Designing a minibinder against QueH

A cysteine on an exposed strand marks this site on the target, epoxyqueuosine reductase QueH from Eubacteriales. Its backbone pairs with the third strand of a 64-residue minibinder, while nearby target helices offer charged and nonpolar side chains. All structures and binding effects here come from computation, not measurement.

Target sequence: MNLLLHVCCGPCSLYVIDDIRETFKDCKITGMFANPNIHPYDEFQRRMENAQIALKNKDVPLVCVDDFDMEKWEKYEQDRKSRCKMCYTIRLERVADYAKENGFTHFTTTLLVSPYQDHEMIKEIGERFADKNDLIFVYRDFSKGFREGQKQAREMRLYRQKYCGCIKSLYEK

Starting binder: MKTIEERYEEEYEAMNKENHELIGKKEVLLSKYFPDYWAVVYTFRSKKKPERRYNIRVIEEIKR

Folding the sequences together gives this model.
Amino acid sequence: MNLLLHVCCGPCSLYVIDDIRETFKDCKITGMFANPNIHPYDEFQRRMENAQIALKNKDVPLVCVDDFDMEKWEKYEQDRKSRCKMCYTIRLERVADYAKENGFTHFTTTLLVSPYQDHEMIKEIGERFADKNDLIFVYRDFSKGFREGQKQAREMRLYRQKYCGCIKSLYEK
Amino acid sequence: MKTIEERYEEEYEAMNKENHELIGKKEVLLSKYFPDYWAVVYTFRSKKKPERRYNIRVIEEIKR
């Protein structure tokens, strides 16, 4: 099993990596930071750096995408649910494309550790891109590990973010 | 404990080199938030979608 893990942030990845390794004993995991939705650029860099620390501590390789894009979110004029659907779609498409191009068989996302994310929408989008690319989207509700992941993040002194990531969510809080 | 070169080679070997081209390398401190780490950043371009750029970022703790 060769699995590409979308990494939305460092803290989110910690429990998810442990859960995947425990559940799928022969799974090779590679992380991918693909989050054009994180703004401003300093926050984007900070979350990427923290993901590098987190994955280094779990001995998981990380590929980062140089894909910061504030303009697309600034221009988005529809409601929050539609915006979040766009955001999930862009990120999961990039993960699936990379997985297909580089011989991965499975992919999933650390977004699924958060009880505040739309799990049904993520699952629907992930499975659609899996079918399109002859991949398997691994849906697991990782949210039971949300607190454990936060605990590990504190022990590693990781940055724990205060908003979803995008410019719109920054001002909505 | 793996060296930076060993970690780079592991991550680089995981990438499909027939589909990607190395276009840059730089060495930097990781950030002001992690002053005890430094990083080597290797930048690749997808040959099939040249607008897509990927980083392999190898970080090490400064042990002092």

Each variant makes substitutions in the running best, initially the starting binder.

1. Is N to H at position 16 expected to raise or lower affinity? This loop asparagine hydrogen-bonds to target N102 and the backbone of target E101. It is expected to do neither, and the starting design stays. Histidine rests against N102 without those bonds, suggesting they are dispensable.

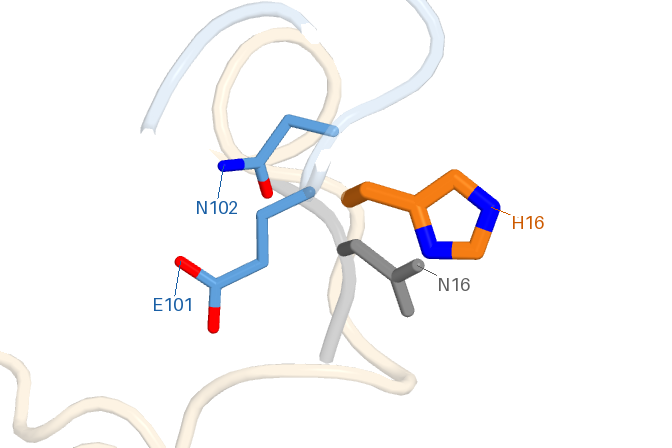
N (gray) to H (orange) at position 16, with target E101 and N102 in blue. The close-ups each come from a single predicted structure, whose polar contacts are dashed; the description keeps to bonds found in a majority of the models.

2. Do M to Q at position 15, L to I at 30 and K to R at 48 help, hurt or change nothing? Binder L30 contacts target E49 and I53, M15 grazes target Y98 and N102, and K48 grazes target E101. The prediction is neutral, and none is kept. No reliable pose emerges to interpret.

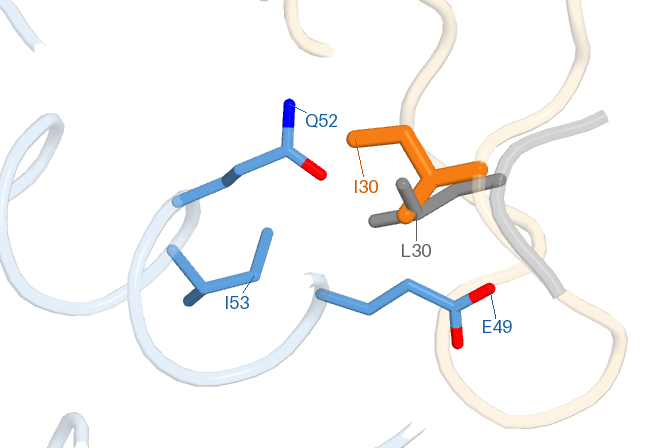
L to I at position 30, with target E49, Q52 and I53.

3. Do N to S at position 16 and H to R at 20 damage binding? Both original residues contact target E101, and N16 also meets target N102. They do; predicted binding suffers. The binder's placement is uncertain, leaving the cause open.

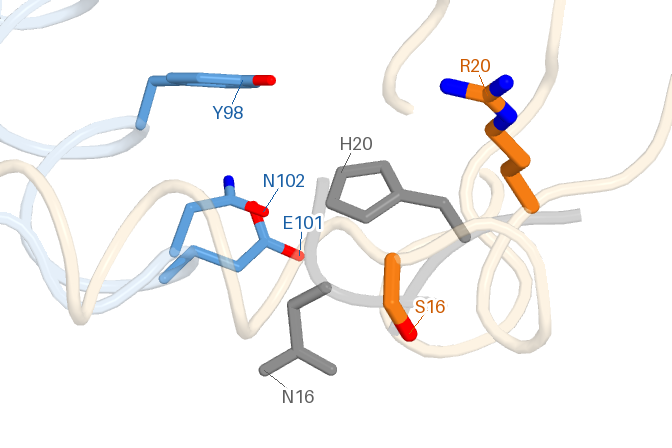
N to S at position 16 and H to R at 20, overlaid on the earlier pose by target Y98, E101 and N102.

4. Should M to S at position 15, R to Q at 57 and I to T at 59 raise or lower affinity? M15 is peripheral, but on the binder's third strand R57 contacts target M48, Q52 and C64, and I59 contacts target Q52, I53 and K56. Affinity is expected to fall. No dependable pose results, though reduced nonpolar packing is a plausible cause.

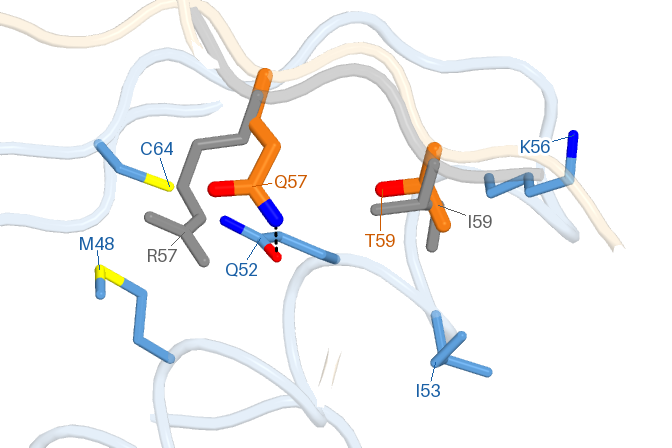
R to Q at position 57 and I to T at 59, with target M48, Q52, I53, K56 and C64.

5. Is S to T at position 31 helpful, harmful or neutral? This loop serine touches and hydrogen-bonds to target E49. It is predicted to help greatly, giving a new running best. Threonine keeps that bond, adds one from its backbone and reaches target Q45. Its extra methyl group probably steadies the loop against the target helix, where binder Y33 and F34 gain packing with target D42 and R46.

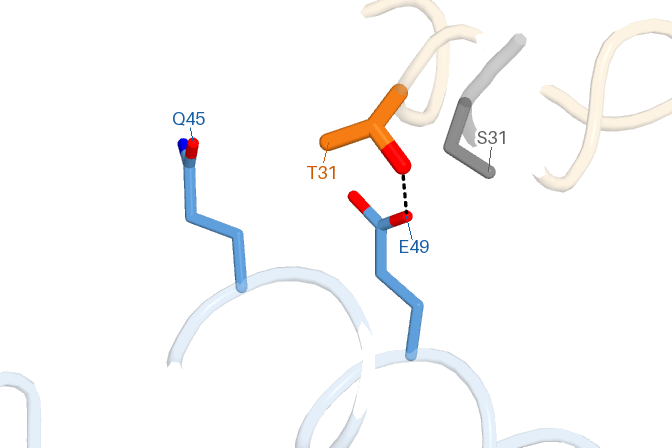
S to T at position 31, with target Q45 and E49.

6. Is binding harmed by K to S at position 2, R to E at 7 and Y to F at 54? Binder K2 has no lasting contact, R7 sits near like-charged target K56, and Y54 lies against target M32, V63, V65 and Y98. It is; modelled binding weakens. The charge repulsion disappears, but phenylalanine loses M32 and V65. The tyrosine hydroxyl may help seat the ring, although its effect is not isolated.

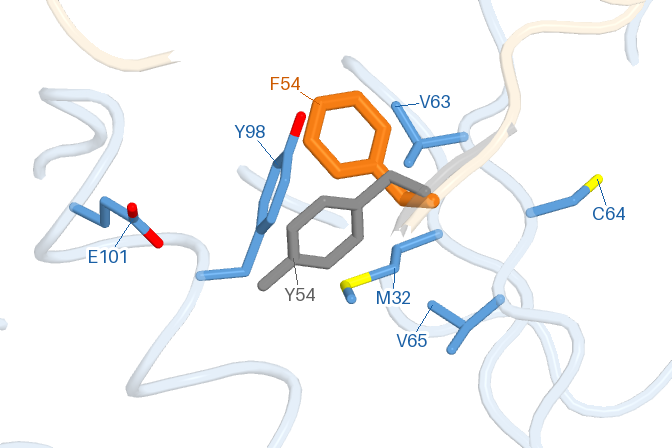
Y to F at position 54, with target M32, V63, V65 and Y98.

7. Would L to G at position 30 enhance or reduce affinity? This loop leucine leans on target E49. A large reduction is expected. Glycine makes no stable contact, and binder T31 loses its backbone bond to E49. Removing the side chain probably both strips away packing and loosens the loop.

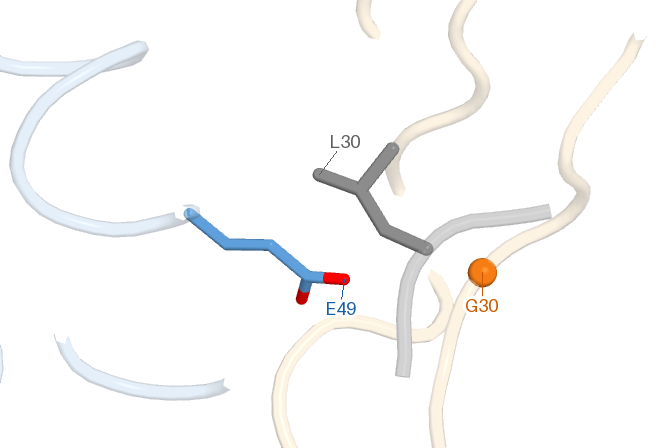
L to G at position 30, with target E49.

8. Do R to Y at position 57 and E to K at 60 help or hurt? Binder R57 touches target M48, Q52 and C64 and now forms a salt bridge with target E49, while E60 has no regular partner. They are predicted to hurt. Lysine finds no partner either, and tyrosine keeps only Q52 and C64, so losing both M48 and the salt bridge may matter.

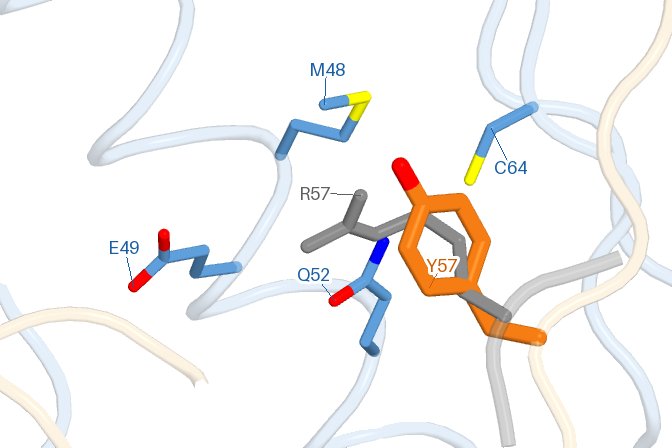
R to Y at position 57, with target M48, E49, Q52 and C64.

9. Do M to F at position 15 and Y to M at 54 impair binding? Binder M15 brushes target Y98 and N102, and Y54 covers target M32, V63, V65 and Y98. They do; computed binding declines. Phenylalanine reaches V63, but methionine misses M32, and binder H20 and S46 lose contacts with target E101. A flexible chain may fill position 54 less well than tyrosine.

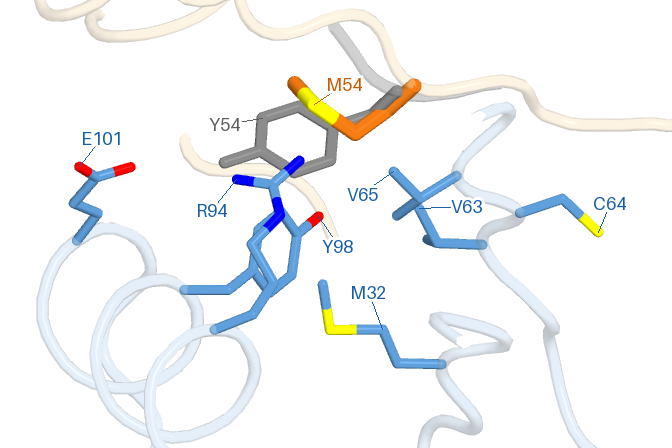
Y to M at position 54, with target M32, V63, V65, Y98 and E101.

10. Are L to F at position 30 and R to W at 57 likely to raise or lower affinity? Both old residues meet target E49, and R57 also touches target M48, Q52 and C64. Affinity is expected to rise, and both enter the running best. Phenylalanine spans target E49 and I53, while tryptophan retains M48 and Q52. Broader loop packing may explain the gain, but neither substitution is tested alone.

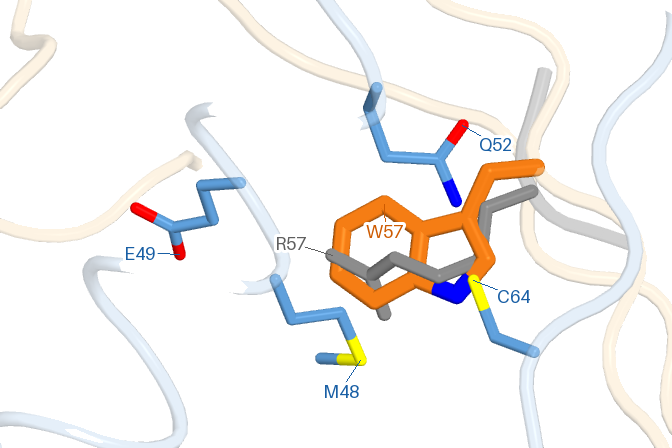
R to W at position 57, with target M48, E49, Q52 and C64.

11. Does T to S at position 31 help, hurt or make no difference? The threonine touches target Q45 and bonds to target E49 through side chain and backbone. It hurts in the prediction. Serine loses Q45 and the backbone bond, supporting a role for the methyl group in seating the loop.

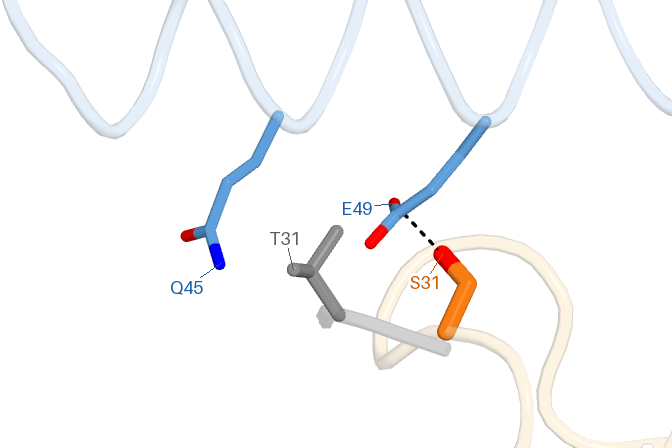
T to S at position 31, with target Q45 and E49.

12. Does E to L at position 11 damage binding? This helix glutamate rests on target P61 and bonds to the backbone of target L62. It doesn't; predicted binding is stable, and the running best stands. Leucine keeps only the proline contact, suggesting that the hydrogen bond adds little.

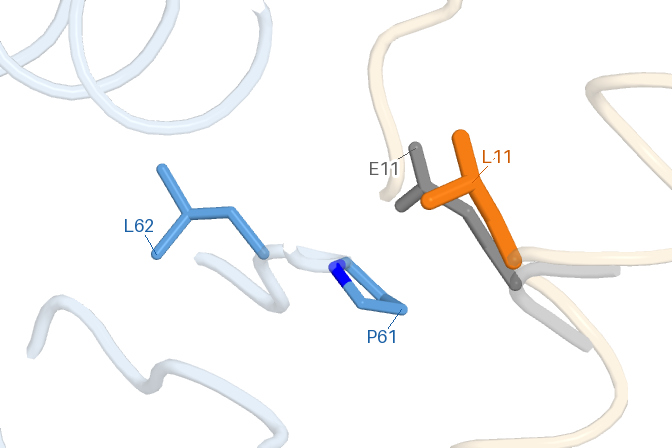
E to L at position 11, with target P61 and L62.

13. Should Y to V at position 37 and I to W at 59 enhance or reduce affinity? Both strand residues touch target I53, and I59 also meets target Q52 and K56. A steep drop is expected. Tryptophan keeps the same partners, while valine loses touch. Uncovering I53 or crowding the helix could be responsible.

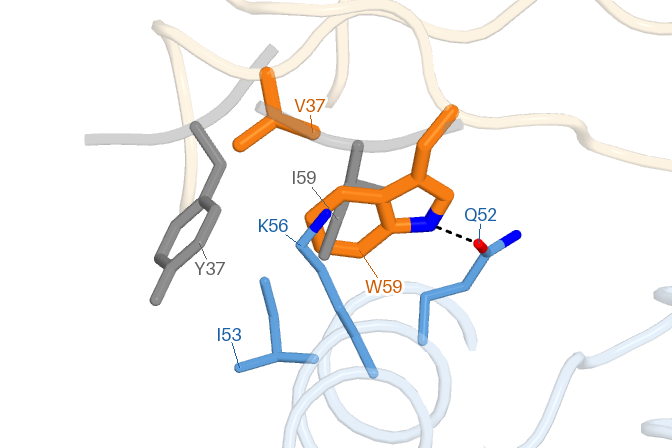
Y to V at position 37 and I to W at 59, with target Q52, I53 and K56.

14. Are M to Y at position 15, N to S at 16 and I to Y at 59 helpful, harmful or neutral? Binder M15 skims target Y98 and N102, N16 bonds to target E101 and N102, and I59 contacts target Q52, I53 and K56. They are predicted to be very harmful. Without a trustworthy pose, excess bulk at position 59 is only a guess.

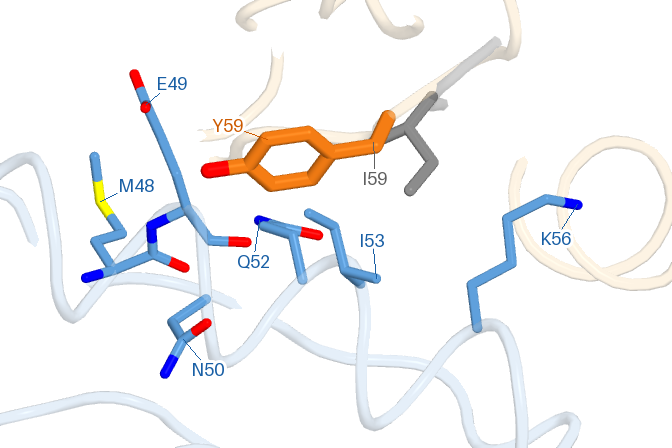
I to Y at position 59, overlaid on the earlier pose by target Q52, I53 and K56.

15. Do A to F at position 14 and N to D at 16 weaken binding? Binder A14 touches target T30, and N16 bonds to target E101 and N102. They don't; modelled binding holds level, and neither is kept. Phenylalanine reaches target P61 and F104, while aspartate retains just its backbone bond to N102. The effects may be small or may cancel.

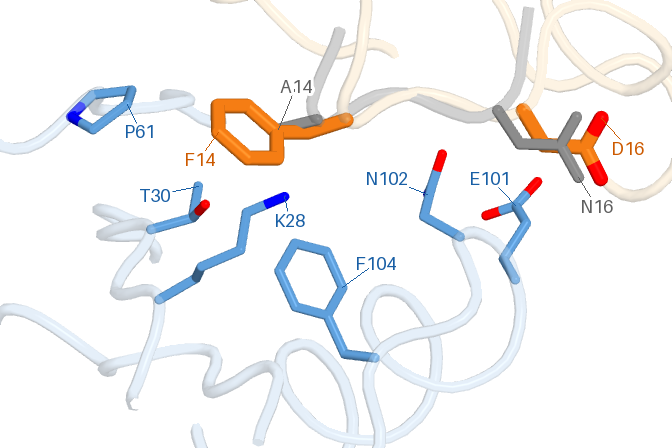
A to F at position 14 and N to D at 16, with target T30, P61, E101, N102 and F104.

16. Would E to D at position 11, S to T at 46 and Y to R at 54 raise or lower affinity? Binder E11 meets target P61 and L62, S46 bonds to target E101, and Y54 covers target V63, V65 and Y98. Affinity is expected to fall sharply. The pose is unresolved, but arginine's charge plausibly suits that largely nonpolar patch poorly.

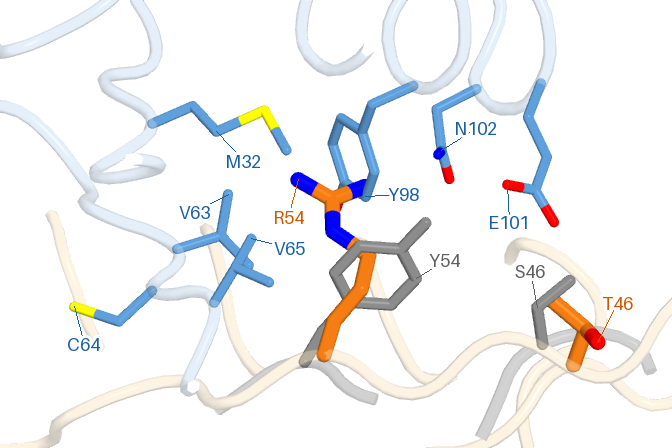
S to T at position 46 and Y to R at 54, overlaid on the earlier pose by target V63, V65, Y98 and E101.

17. Do E to F at position 11 and T to H at 31 help or hurt? Binder E11 contacts target P61 and L62, and T31 contacts target Q45 and E49. They are computed to hurt. Phenylalanine keeps P61. Histidine bonds to target D42 but gives up side-chain contact with E49, perhaps fitting less snugly than threonine.

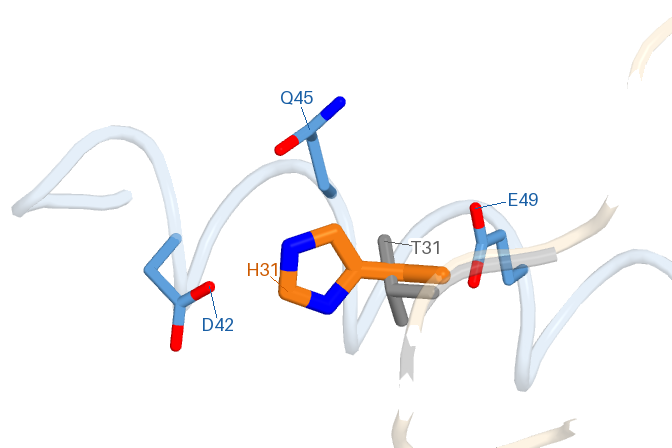
T to H at position 31, with target D42, Q45 and E49.

18. Do E to Y at position 11, N to G at 16 and W to R at 57 damage binding? Binder E11 meets target P61 and L62, N16 meets target E101 and N102, and W57 meets target M48 and Q52. They don't; predicted binding improves greatly, and all are kept. Tyrosine lies on P61, and glycine scarcely reaches N102. Arginine regains target C64 and forms a salt bridge with target D66, while binder K2 pairs with target D59. Ring packing and charge pairing may both contribute, but their shares cannot be separated.

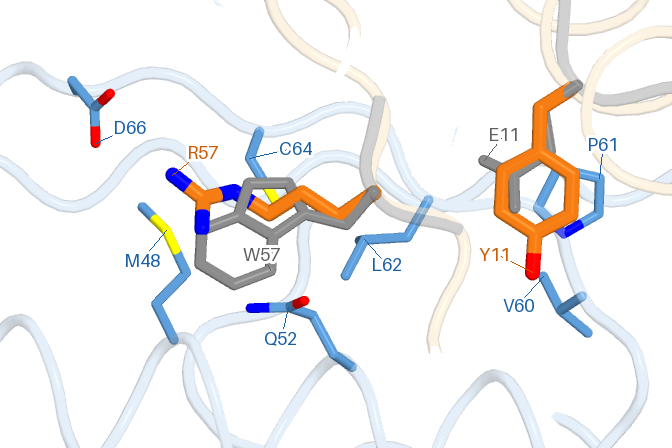
E to Y at position 11 and W to R at 57, with target M48, Q52, P61, C64 and D66.

This last variant is the best overall, with far better predicted binding than the start and a confidently modelled interface. It carries Y11, G16, F30 and T31, with position 57 back to arginine.

Final binder: MKTIEERYEEYYEAMGKENHELIGKKEVLFTKYFPDYWAVVYTFRSKKKPERRYNIRVIEEIKR

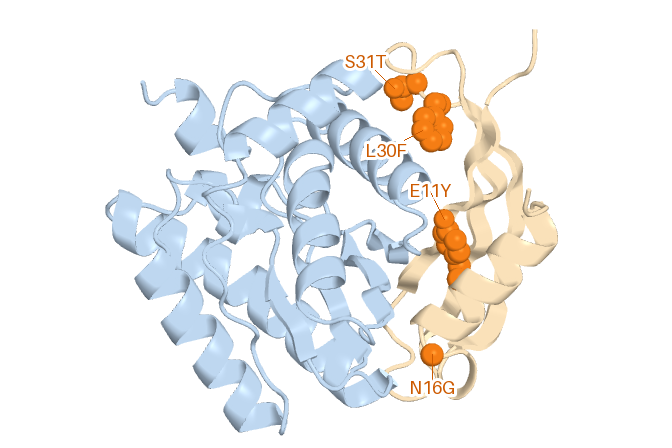
The final complex, with the target pale blue, the binder pale orange and side chains that differ from the start as orange spheres.

What does this target want from a binder? The predictions favor a loop seated firmly on the target helix around Q45, E49 and I53. The clearest preference is threonine at binder position 31, offering both a hydroxyl and a methyl group. Beside it, position 30 favors a substantial nonpolar side chain such as phenylalanine, with binder Y33, F34 and Y37 extending the aromatic cover.

Along the binder's third strand, where N55 pairs with target C64, the favored combination is tyrosine at 54 over the target's valines, arginine at 57 near target D66, and isoleucine at 59 against the helix. It comes with tyrosine at binder position 11 over target P61, and needs no side chain at 16. These preferences rest mostly on combined substitutions and are less certain.

The predictions argue against glycine at binder position 30 and serine at 31 and, more tentatively, against histidine at 31, shrinking Y37, replacing Y54 or putting a large ring at 59.